Antibody Fv variants against a GNAT family acetyltransferase

A phenylalanine on a β-strand marks this site on an Actinomycetes acetyltransferase of the GNAT family. Around it lie two methionines, several glycine-containing loops and a helix bearing arginine and glutamates. All structures and binding effects described here were inferred by computation, and none was observed experimentally.

Target sequence: MWAHILRLDPAPGRIVVAERDGRVAGFAFAGSAQHPDARKNTEPARDLHLFSIYLLADEHGAGAGHALLEATIGQNPAQLWVIGANEHARRFYERHGFEPDGCMVEDPELNGIVEFRMVR

Starting Fv: VH: EVQLVQSGAEVKKPGESLKISCKGSGYTFTSYFIGWVRQMPGKGLEWMGIISAKSGNTRYSPSFQGQVTISADKSITTAYLQWSSLKASDTAMYYCARTYDPFGLDYWGQGTLVTVSS VL: DIVMTQTPLSSPVTLGQPASISCRSSQSLSYGDGDNPVSWLQQRPGQPPRLLIYDDGNRASGVPDRFSGSGAGTDFTLKISRVEAEDVGVYYCMQMLYLPFTFGGGTKVEIK

Backbone model:
Amino acid sequence: MWAHILRLDPAPGRIVVAERDGRVAGFAFAGSAQHPDARKNTEPARDLHLFSIYLLADEHGAGAGHALLEATIGQNPAQLWVIGANEHARRFYERHGFEPDGCMVEDPELNGIVEFRMVR
Amino acid sequence: EVQLVQSGAEVKKPGESLKISCKGSGYTFTSYFIGWVRQMPGKGLEWMGIISAKSGNTRYSPSFQGQVTISADKSITTAYLQWSSLKASDTAMYYCARTYDPFGLDYWGQGTLVTVSS
Amino acid sequence: DIVMTQTPLSSPVTLGQPASISCRSSQSLSYGDGDNPVSWLQQRPGQPPRLLIYDDGNRASGVPDRFSGSGAGTDFTLKISRVEAEDVGVYYCMQMLYLPFTFGGGTKVEIK
Repeated sequence: MWAHILRLDPAPGRIVVAERDGRVAGFAFAGSAQHPDARKNTEPARDLHLFSIYLLADEHGAGAGHALLEATIGQNPAQLWVIGANEHARRFYERHGFEPDGCMVEDPELNGIVEFRMVR
Repeated sequence: EVQLVQSGAEVKKPGESLKISCKGSGYTFTSYFIGWVRQMPGKGLEWMGIISAKSGNTRYSPSFQGQVTISADKSITTAYLQWSSLKASDTAMYYCARTYDPFGLDYWGQGTLVTVSS
Repeated sequence: DIVMTQTPLSSPVTLGQPASISCRSSQSLSYGDGDNPVSWLQQRPGQPPRLLIYDDGNRASGVPDRFSGSGAGTDFTLKISRVEAEDVGVYYCMQMLYLPFTFGGGTKVEIK
């Protein structure tokens, strides 16, 4: 599996795409924790924010998630928001050194759904 | 083994203060939130509020905001529920429970019975 | 506040027979596609509550496979495929997707 790194205009950050046999298997997006979508009206805990990591279901457990994380944020300190009761996502972030830092928000962009910040 | 051990039963008079405790052991205390739940005699469960053991940040149910104080001391792995002035209507069983993220209360304390009567 | 309405209030069940407990939320509990964010608790007589089922119908550690949770949107169900004597108690659904977090009113399961 190999990934293309697509750089958008400097404002949004780094996008990484994972491919298998010429097909997109997943992607990840990281950037500045100062971006409004990362801040959510809080003070950042880190400089780097992981905005999204997405994998097709049949790619889970195949190492693509680890590769996407390494290609976007490496081993750097980072933060993220967990927006739901996705046990699979939570366990994945834990395995990569993330833990809740006690910050939570009711996200108006998600109709008031509670999100929790995790940091490493 | 994960345990949450609560302080013992209390018999109090209206107007008295009270602070009850919930001590966590067998896990990394600062990795979890602690929630407090009230159960009035013969009634169901009511969520009172939650605290991050790491940061001390709290969120309260509107029904309990300003009525109790939730706190934690991570150096002794203990969370607290506190009243400055008890009322007879505070007579209930009080449980602490932990959660890694708030989508489940996976371990519960044994409960602390608080009785407030003249 | 999200109201979680449980039915029935009481479920007398013959030993070895199935039981089904319904929980309905006052608004949709979905942030995505088919997610089930509802937890289920069991409270045996004289005991603290115990987590049975959490997100997407996952059973908590040590919970027998006769317990299953399902549902989406506003309608959620806990099923006990074969009720045993140890299953007597009160069952609560719970949502933690929106503040304040709220419980259902409880369903008493008893052997008739």

Numbering runs sequentially along each chain and follows no antibody scheme. Binder residues are marked heavy or light. Each trial was compared with the baseline, the best design at that point.

1. Engagement of the target by the light Tyr31→Glu variant was predicted to wane. The tyrosine, in CDR-L1, had only grazed target Ala85, Asn86 and Ile113, yet the variant could not be placed reliably on the target. Such faint contacts did not explain the loss, though a negative charge may have suited this uncharged patch poorly. The change was dropped.

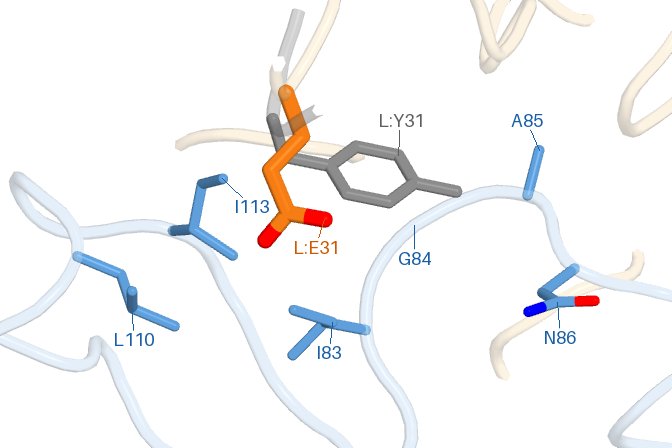
Light Tyr31→Glu, with the old side chain gray, the new one orange and target residues, including Ala85, Asn86 and Ile113, blue. Only one of the repeated predictions is pictured each time, with dashes for its possible hydrogen bonds; some don't hold up in repeat predictions, and the text doesn't count them.

2. When heavy Phe103→Val + light Leu99→Tyr were introduced, the modelled complex was weaker. The CDR-H3 phenylalanine had rested on target Gly84 and Ala85, and the CDR-L3 leucine on target Glu106 and Val114. No dependable structure emerged, so lost packing from the smaller valine could not be distinguished from crowding by the larger tyrosine. Neither change was kept.

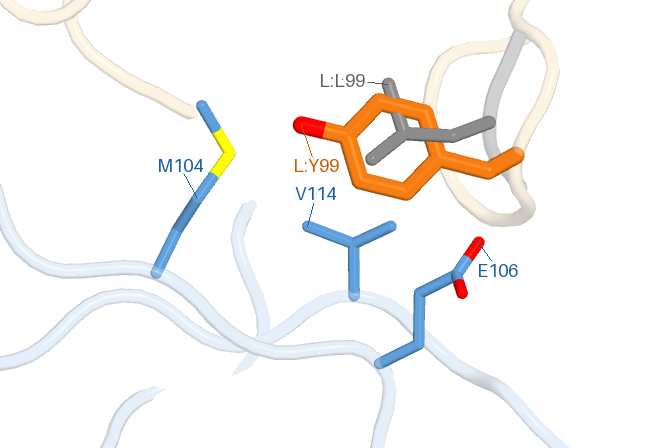
Light Leu99→Tyr beside target Met104, Glu106 and Val114.

3. Per the model, light Tyr98→His probably did not alter affinity. This CDR-L3 tyrosine had lain against target Gly112 and Ile113, while histidine held only Ile113. Elsewhere, light Asp55 gained a hydrogen bond to the backbone of target Glu87, and heavy Phe33 left target Phe116. A smaller ring appeared adequate, but the baseline stood.

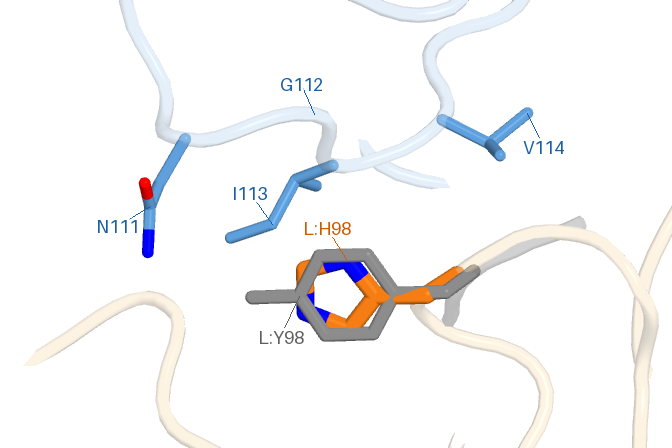
Light Tyr98→His with target Asn111, Gly112, Ile113 and Val114.

4. In the heavy Ser52→Phe + heavy Phe103→Asn variant, predicted recognition improved over the baseline. In CDR-H2, serine had touched only target Gly102, whereas phenylalanine spread across target Pro100, Asp101 and Gly102, a loop plausibly suited to a flat ring. In CDR-H3, asparagine kept the contact with target Ala85 and gave up Gly84. The gain belonged to the pair, and both changes entered the baseline.

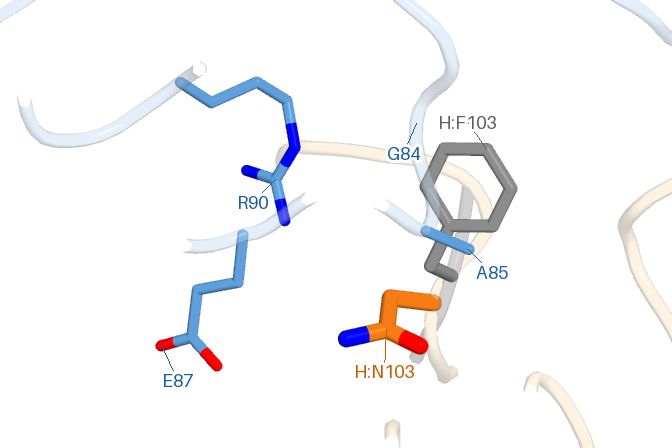
Heavy Phe103→Asn near target Gly84, Ala85, Glu87 and Arg90.

5. Our model suggested that light Tyr98→Pro greatly hindered recognition. It removed the ring that had covered target Gly112 and Ile113, and no credible binding arrangement remained. Proline also restricts the backbone, so it may have disturbed the main-chain hydrogen bond between neighbouring light Leu97 and target Val114. That would fit the tolerance of histidine here. Tyrosine stayed.

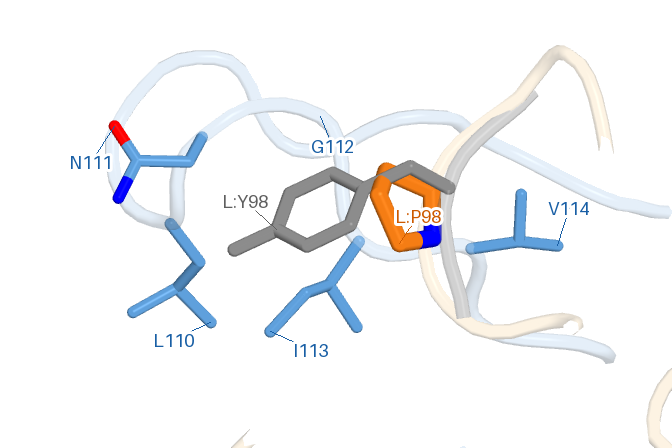
Light Tyr98→Pro alongside target Leu110 through Val114.

6. Computed engagement by the heavy Phe52→Asn variant waned. Asparagine touched target Gly102 and hydrogen-bonded to its backbone, but lacked the ring's reach to target Pro100 and Asp101. Heavy Asn57 lost its own bond to that glycine, and heavy Asp101 parted from target Gly84. The variant seemed to trade one hydrogen bond for another while covering less surface, and phenylalanine was retained.

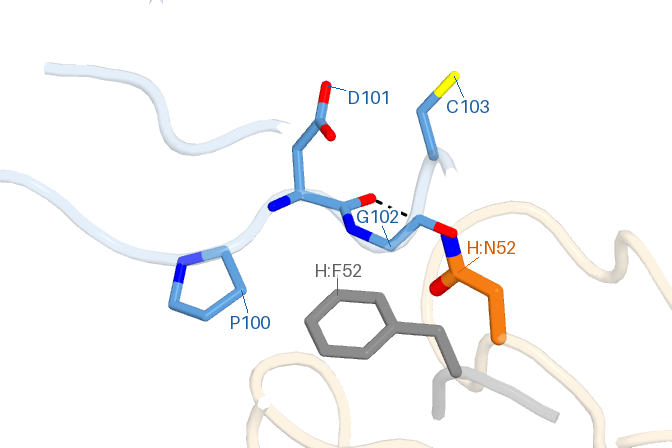
Heavy Phe52→Asn with target Pro100, Asp101, Gly102 and Cys103.

7. When light Tyr54→Phe was introduced, the predicted complex was about as tight as before. Either ring at this framework position leaned on target Glu87, suggesting that the hydroxyl contributed little. A salt bridge appeared between heavy Lys54 and target Glu99 without evident net benefit. The baseline was unchanged.

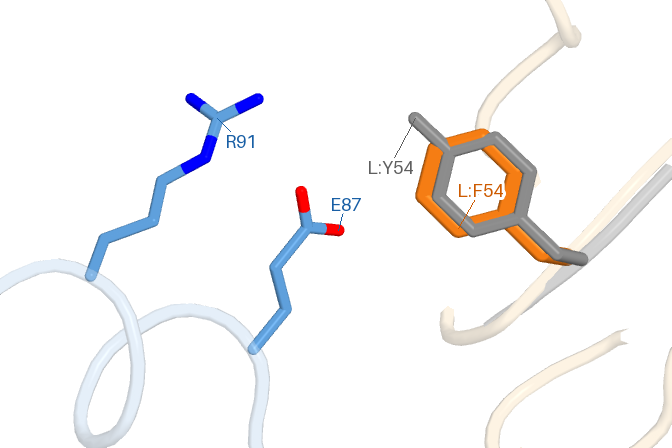
Light Tyr54→Phe next to target Glu87 and Arg91.

8. Per the model, heavy Tyr100→Leu + light Leu97→Phe probably lowered affinity. The CDR-H3 tyrosine had hydrogen-bonded to target Glu94 and packed against it and Pro100, whereas leucine found no lasting contact. In CDR-L3, phenylalanine preserved the packing on target Ile113 and the backbone bond to Val114. It also reached target Ala85, where light Tyr31 lost its packing and hydrogen bond. Either change could have been responsible, and both were discarded.

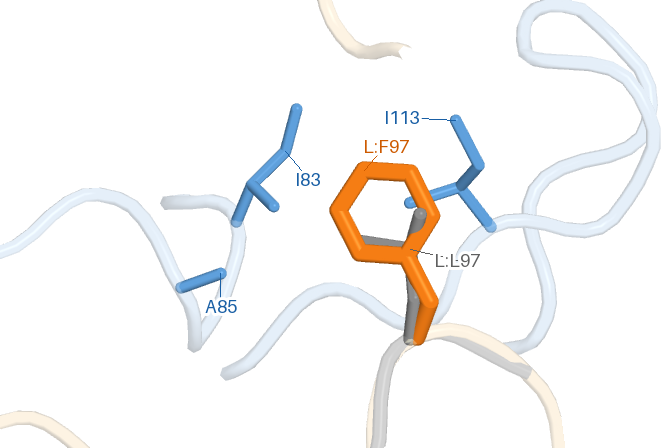
Light Leu97→Phe with target Ile83, Ala85 and Ile113.

9. In the heavy Arg59→Leu variant, modelled recognition was poorer than in the baseline. Leucine still touched target Met104, but could replace neither the CDR-H2 arginine's hydrogen bond to that residue's backbone nor its salt bridge with target Glu106. Packing also shifted around CDR-H3. The missing polar contacts were the likeliest cause, and arginine stayed.

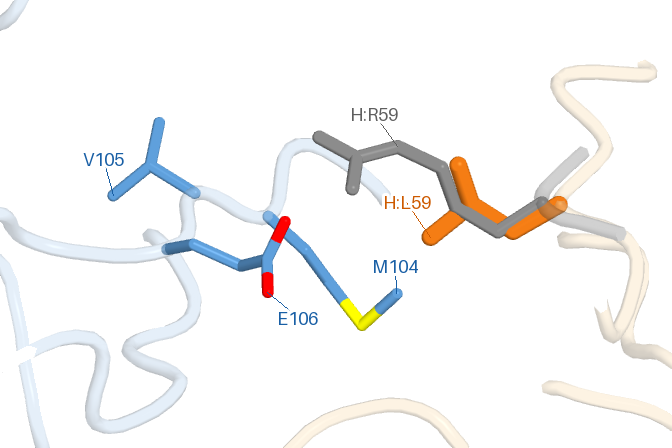
Heavy Arg59→Leu beside target Met104, Val105 and Glu106.

10. Our model suggested that heavy Asn57→Met did not affect recognition. This CDR-H2 position exchanged a hydrogen bond to the backbone of target Gly102 for contact with target Cys103, while heavy Ile50 settled against target Met104. The added nonpolar packing may have offset the lost bond. The change was not carried forward.

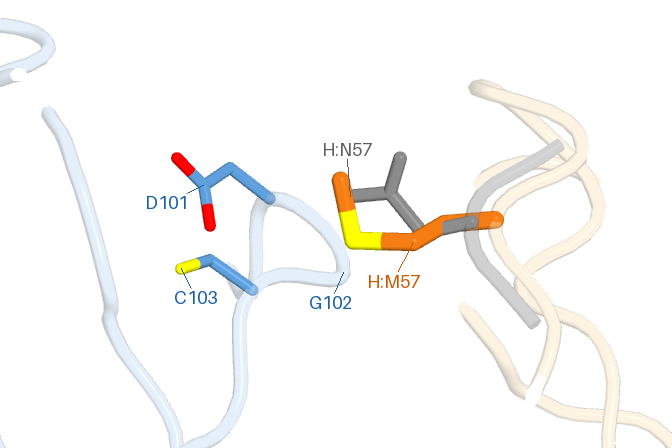
Heavy Asn57→Met near target Asp101, Gly102 and Cys103.

11. Engagement by the heavy Pro102→Gly variant was predicted to intensify. The CDR-H3 proline had pressed on target Phe116, whereas glycine only brushed target Gly84, Ala85 and Phe116. Light Leu99 gained contact with target Met104, and heavy Asp101 lost target Gly84. These contacts did not readily explain the gain, although a freer backbone may have let the loop settle better. Glycine joined the baseline.

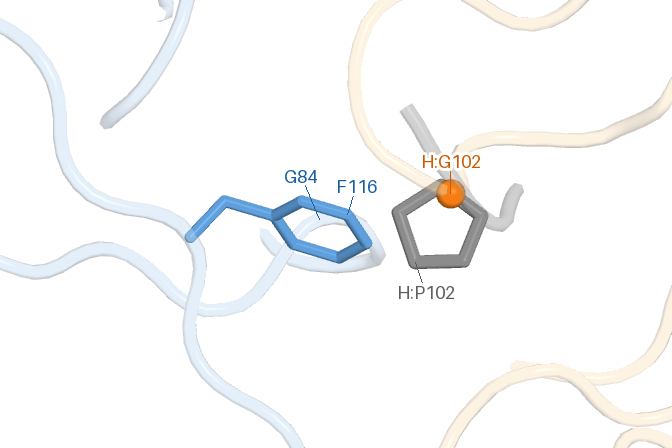
Heavy Pro102→Gly with target Gly84 and Phe116.

12. When heavy Asp101→Leu was introduced, the computed complex was tighter. The CDR-H3 aspartate had touched target Arg90 and Phe116 and formed a salt bridge with the arginine. Leucine gave up the bridge, kept both neighbours and extended to target Pro100 and Met118. Filling this largely nonpolar recess was apparently worth more than the charge pair, perhaps because burying a carboxylate is costly. Leucine was adopted.

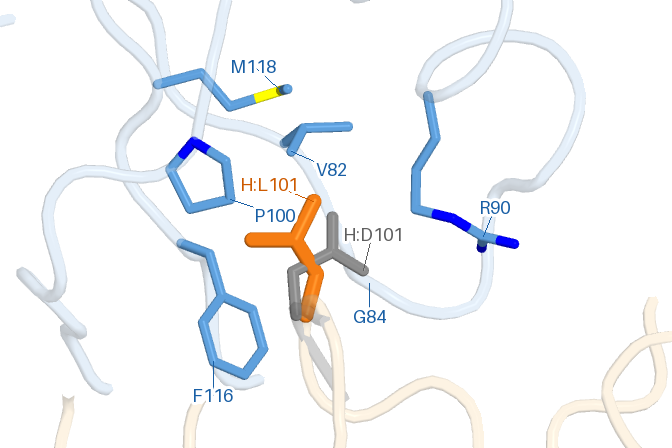
Heavy Asp101→Leu among target Arg90, Pro100, Phe116 and Met118.

13. Per the model, heavy Ile50→Met probably left affinity unaltered. The CDR-H2 isoleucine had scarcely reached target Met104, while methionine lay against both Met104 and Phe116. Light Leu99, however, lost its hold on target Met104, so packing may simply have been redistributed. The baseline kept isoleucine.

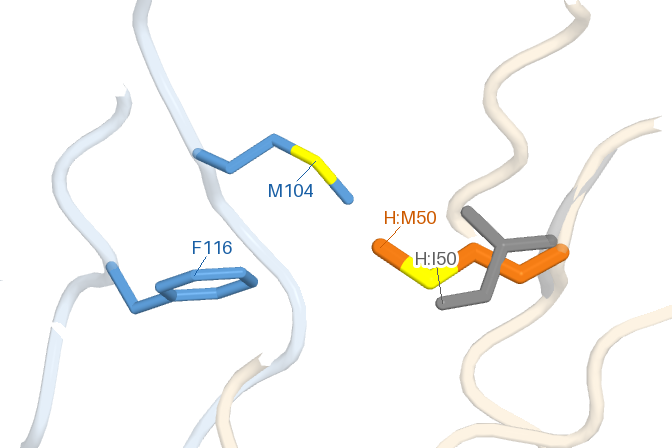
Heavy Ile50→Met beside target Met104 and Phe116.

14. In the heavy Arg59→Ile + light Tyr98→Gly variant, predicted recognition fell below the baseline. Isoleucine, like leucine earlier, touched target Met104 without the backbone hydrogen bond or the salt bridge to target Glu106. Glycine surrendered the ring's packing against target Gly112 and Ile113, merely skimming Gly112 and Val114. Both losses plausibly mattered, though their shares were unresolved, and neither change was kept.

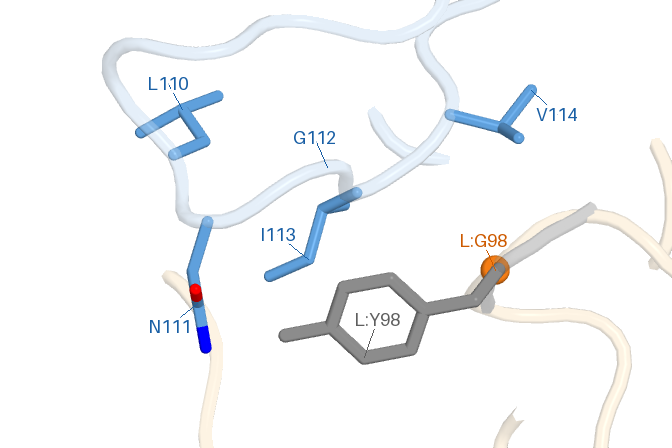
Light Tyr98→Gly alongside target Leu110 through Val114.

15. Our model suggested that light Ser30→Thr + light Tyr31→Phe made no appreciable difference to recognition. Serine and threonine alike sat at the fringe of target Ile113. Phenylalanine matched the tyrosine's packing against target Ile83, Ala85 and Asn86 but lacked its hydrogen bond to the Ala85 backbone. Taken with the glutamate result, this implied that the ring mattered more than the hydroxyl. The baseline stood.

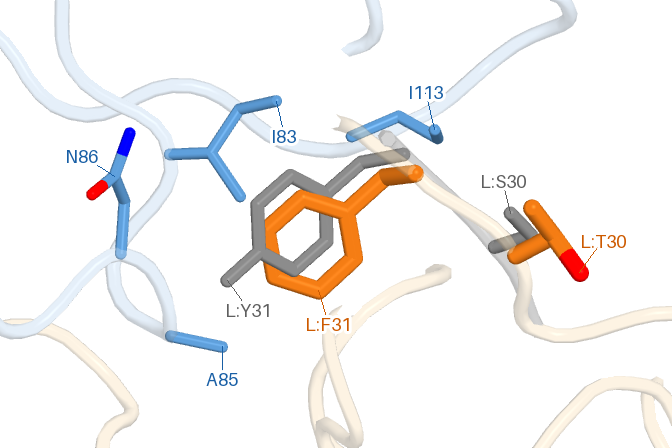
Light Ser30→Thr + light Tyr31→Phe with target Ile83, Ala85, Asn86 and Ile113.

16. Modelled engagement by the heavy Phe33→Thr variant waned. The CDR-H1 ring had spanned target Gly102, Met104 and Phe116, whereas threonine made no consistent contact. Heavy Phe52 shifted onto target Met104 and Phe116, abandoning target Pro100 and Asp101. It appeared to fill the vacancy at the expense of its own patch, and the change was rejected.

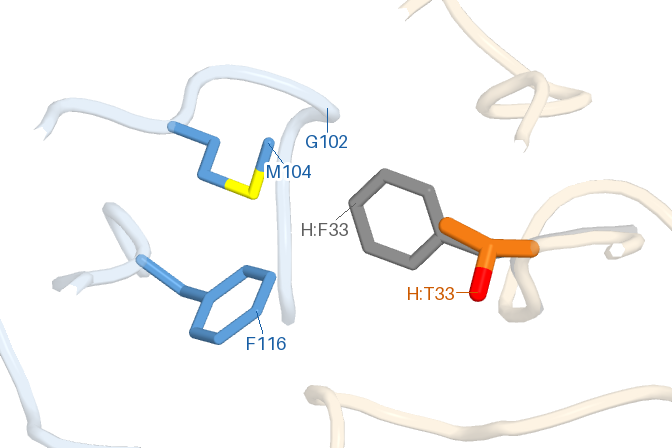
Heavy Phe33→Thr near target Gly102, Met104 and Phe116.

The best design overall came from trial 12 and carried heavy Ser52→Phe + heavy Asp101→Leu + heavy Pro102→Gly + heavy Phe103→Asn. It was predicted to bind far better than the start, and its interface was modelled with confidence.

Final Fv: VH: EVQLVQSGAEVKKPGESLKISCKGSGYTFTSYFIGWVRQMPGKGLEWMGIIFAKSGNTRYSPSFQGQVTISADKSITTAYLQWSSLKASDTAMYYCARTYLGNGLDYWGQGTLVTVSS VL: DIVMTQTPLSSPVTLGQPASISCRSSQSLSYGDGDNPVSWLQQRPGQPPRLLIYDDGNRASGVPDRFSGSGAGTDFTLKISRVEAEDVGVYYCMQMLYLPFTFGGGTKVEIK

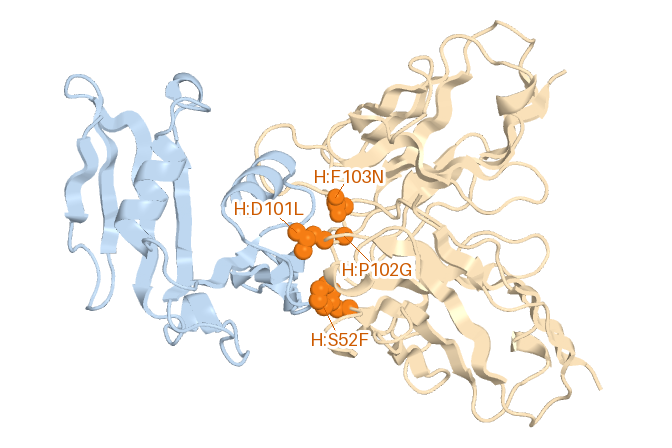
The whole final complex, with the target pale blue, the binder pale orange and side chains that differ from the start as orange spheres.

The predictions favored nonpolar cover over target Pro100, Met104, Phe116 and Met118, supplied by aromatic rings at heavy 33 and 52 and leucine at heavy 101. Beside that leucine, glycine was preferred to proline at heavy 102. Among polar contacts, the best supported were those of heavy Arg59 with target Glu106 and the Met104 backbone. Heavy Tyr100, bonded to target Glu94, and heavy Asn103, against target Arg90, were varied only alongside other changes, so their individual value remained uncertain.

On the light chain, the predictions favored a ring at position 31 over target Ile83, Ala85 and Asn86, and another at 98 against target Ile113. Light Leu97 supplied a backbone bond to target Val114, and light Leu99 packed nearby. Light Asp55 and Asn58 paired with target Arg90 and Glu87, respectively, but were never varied.

The modelling argued most strongly against proline at light 98, and also against glutamate at light 31, small polar replacements for the rings at heavy 33 and 52, and aliphatic residues at heavy 59. Methionine at heavy 50 or 57 and phenylalanine at light 54 were tolerated without predicted gain.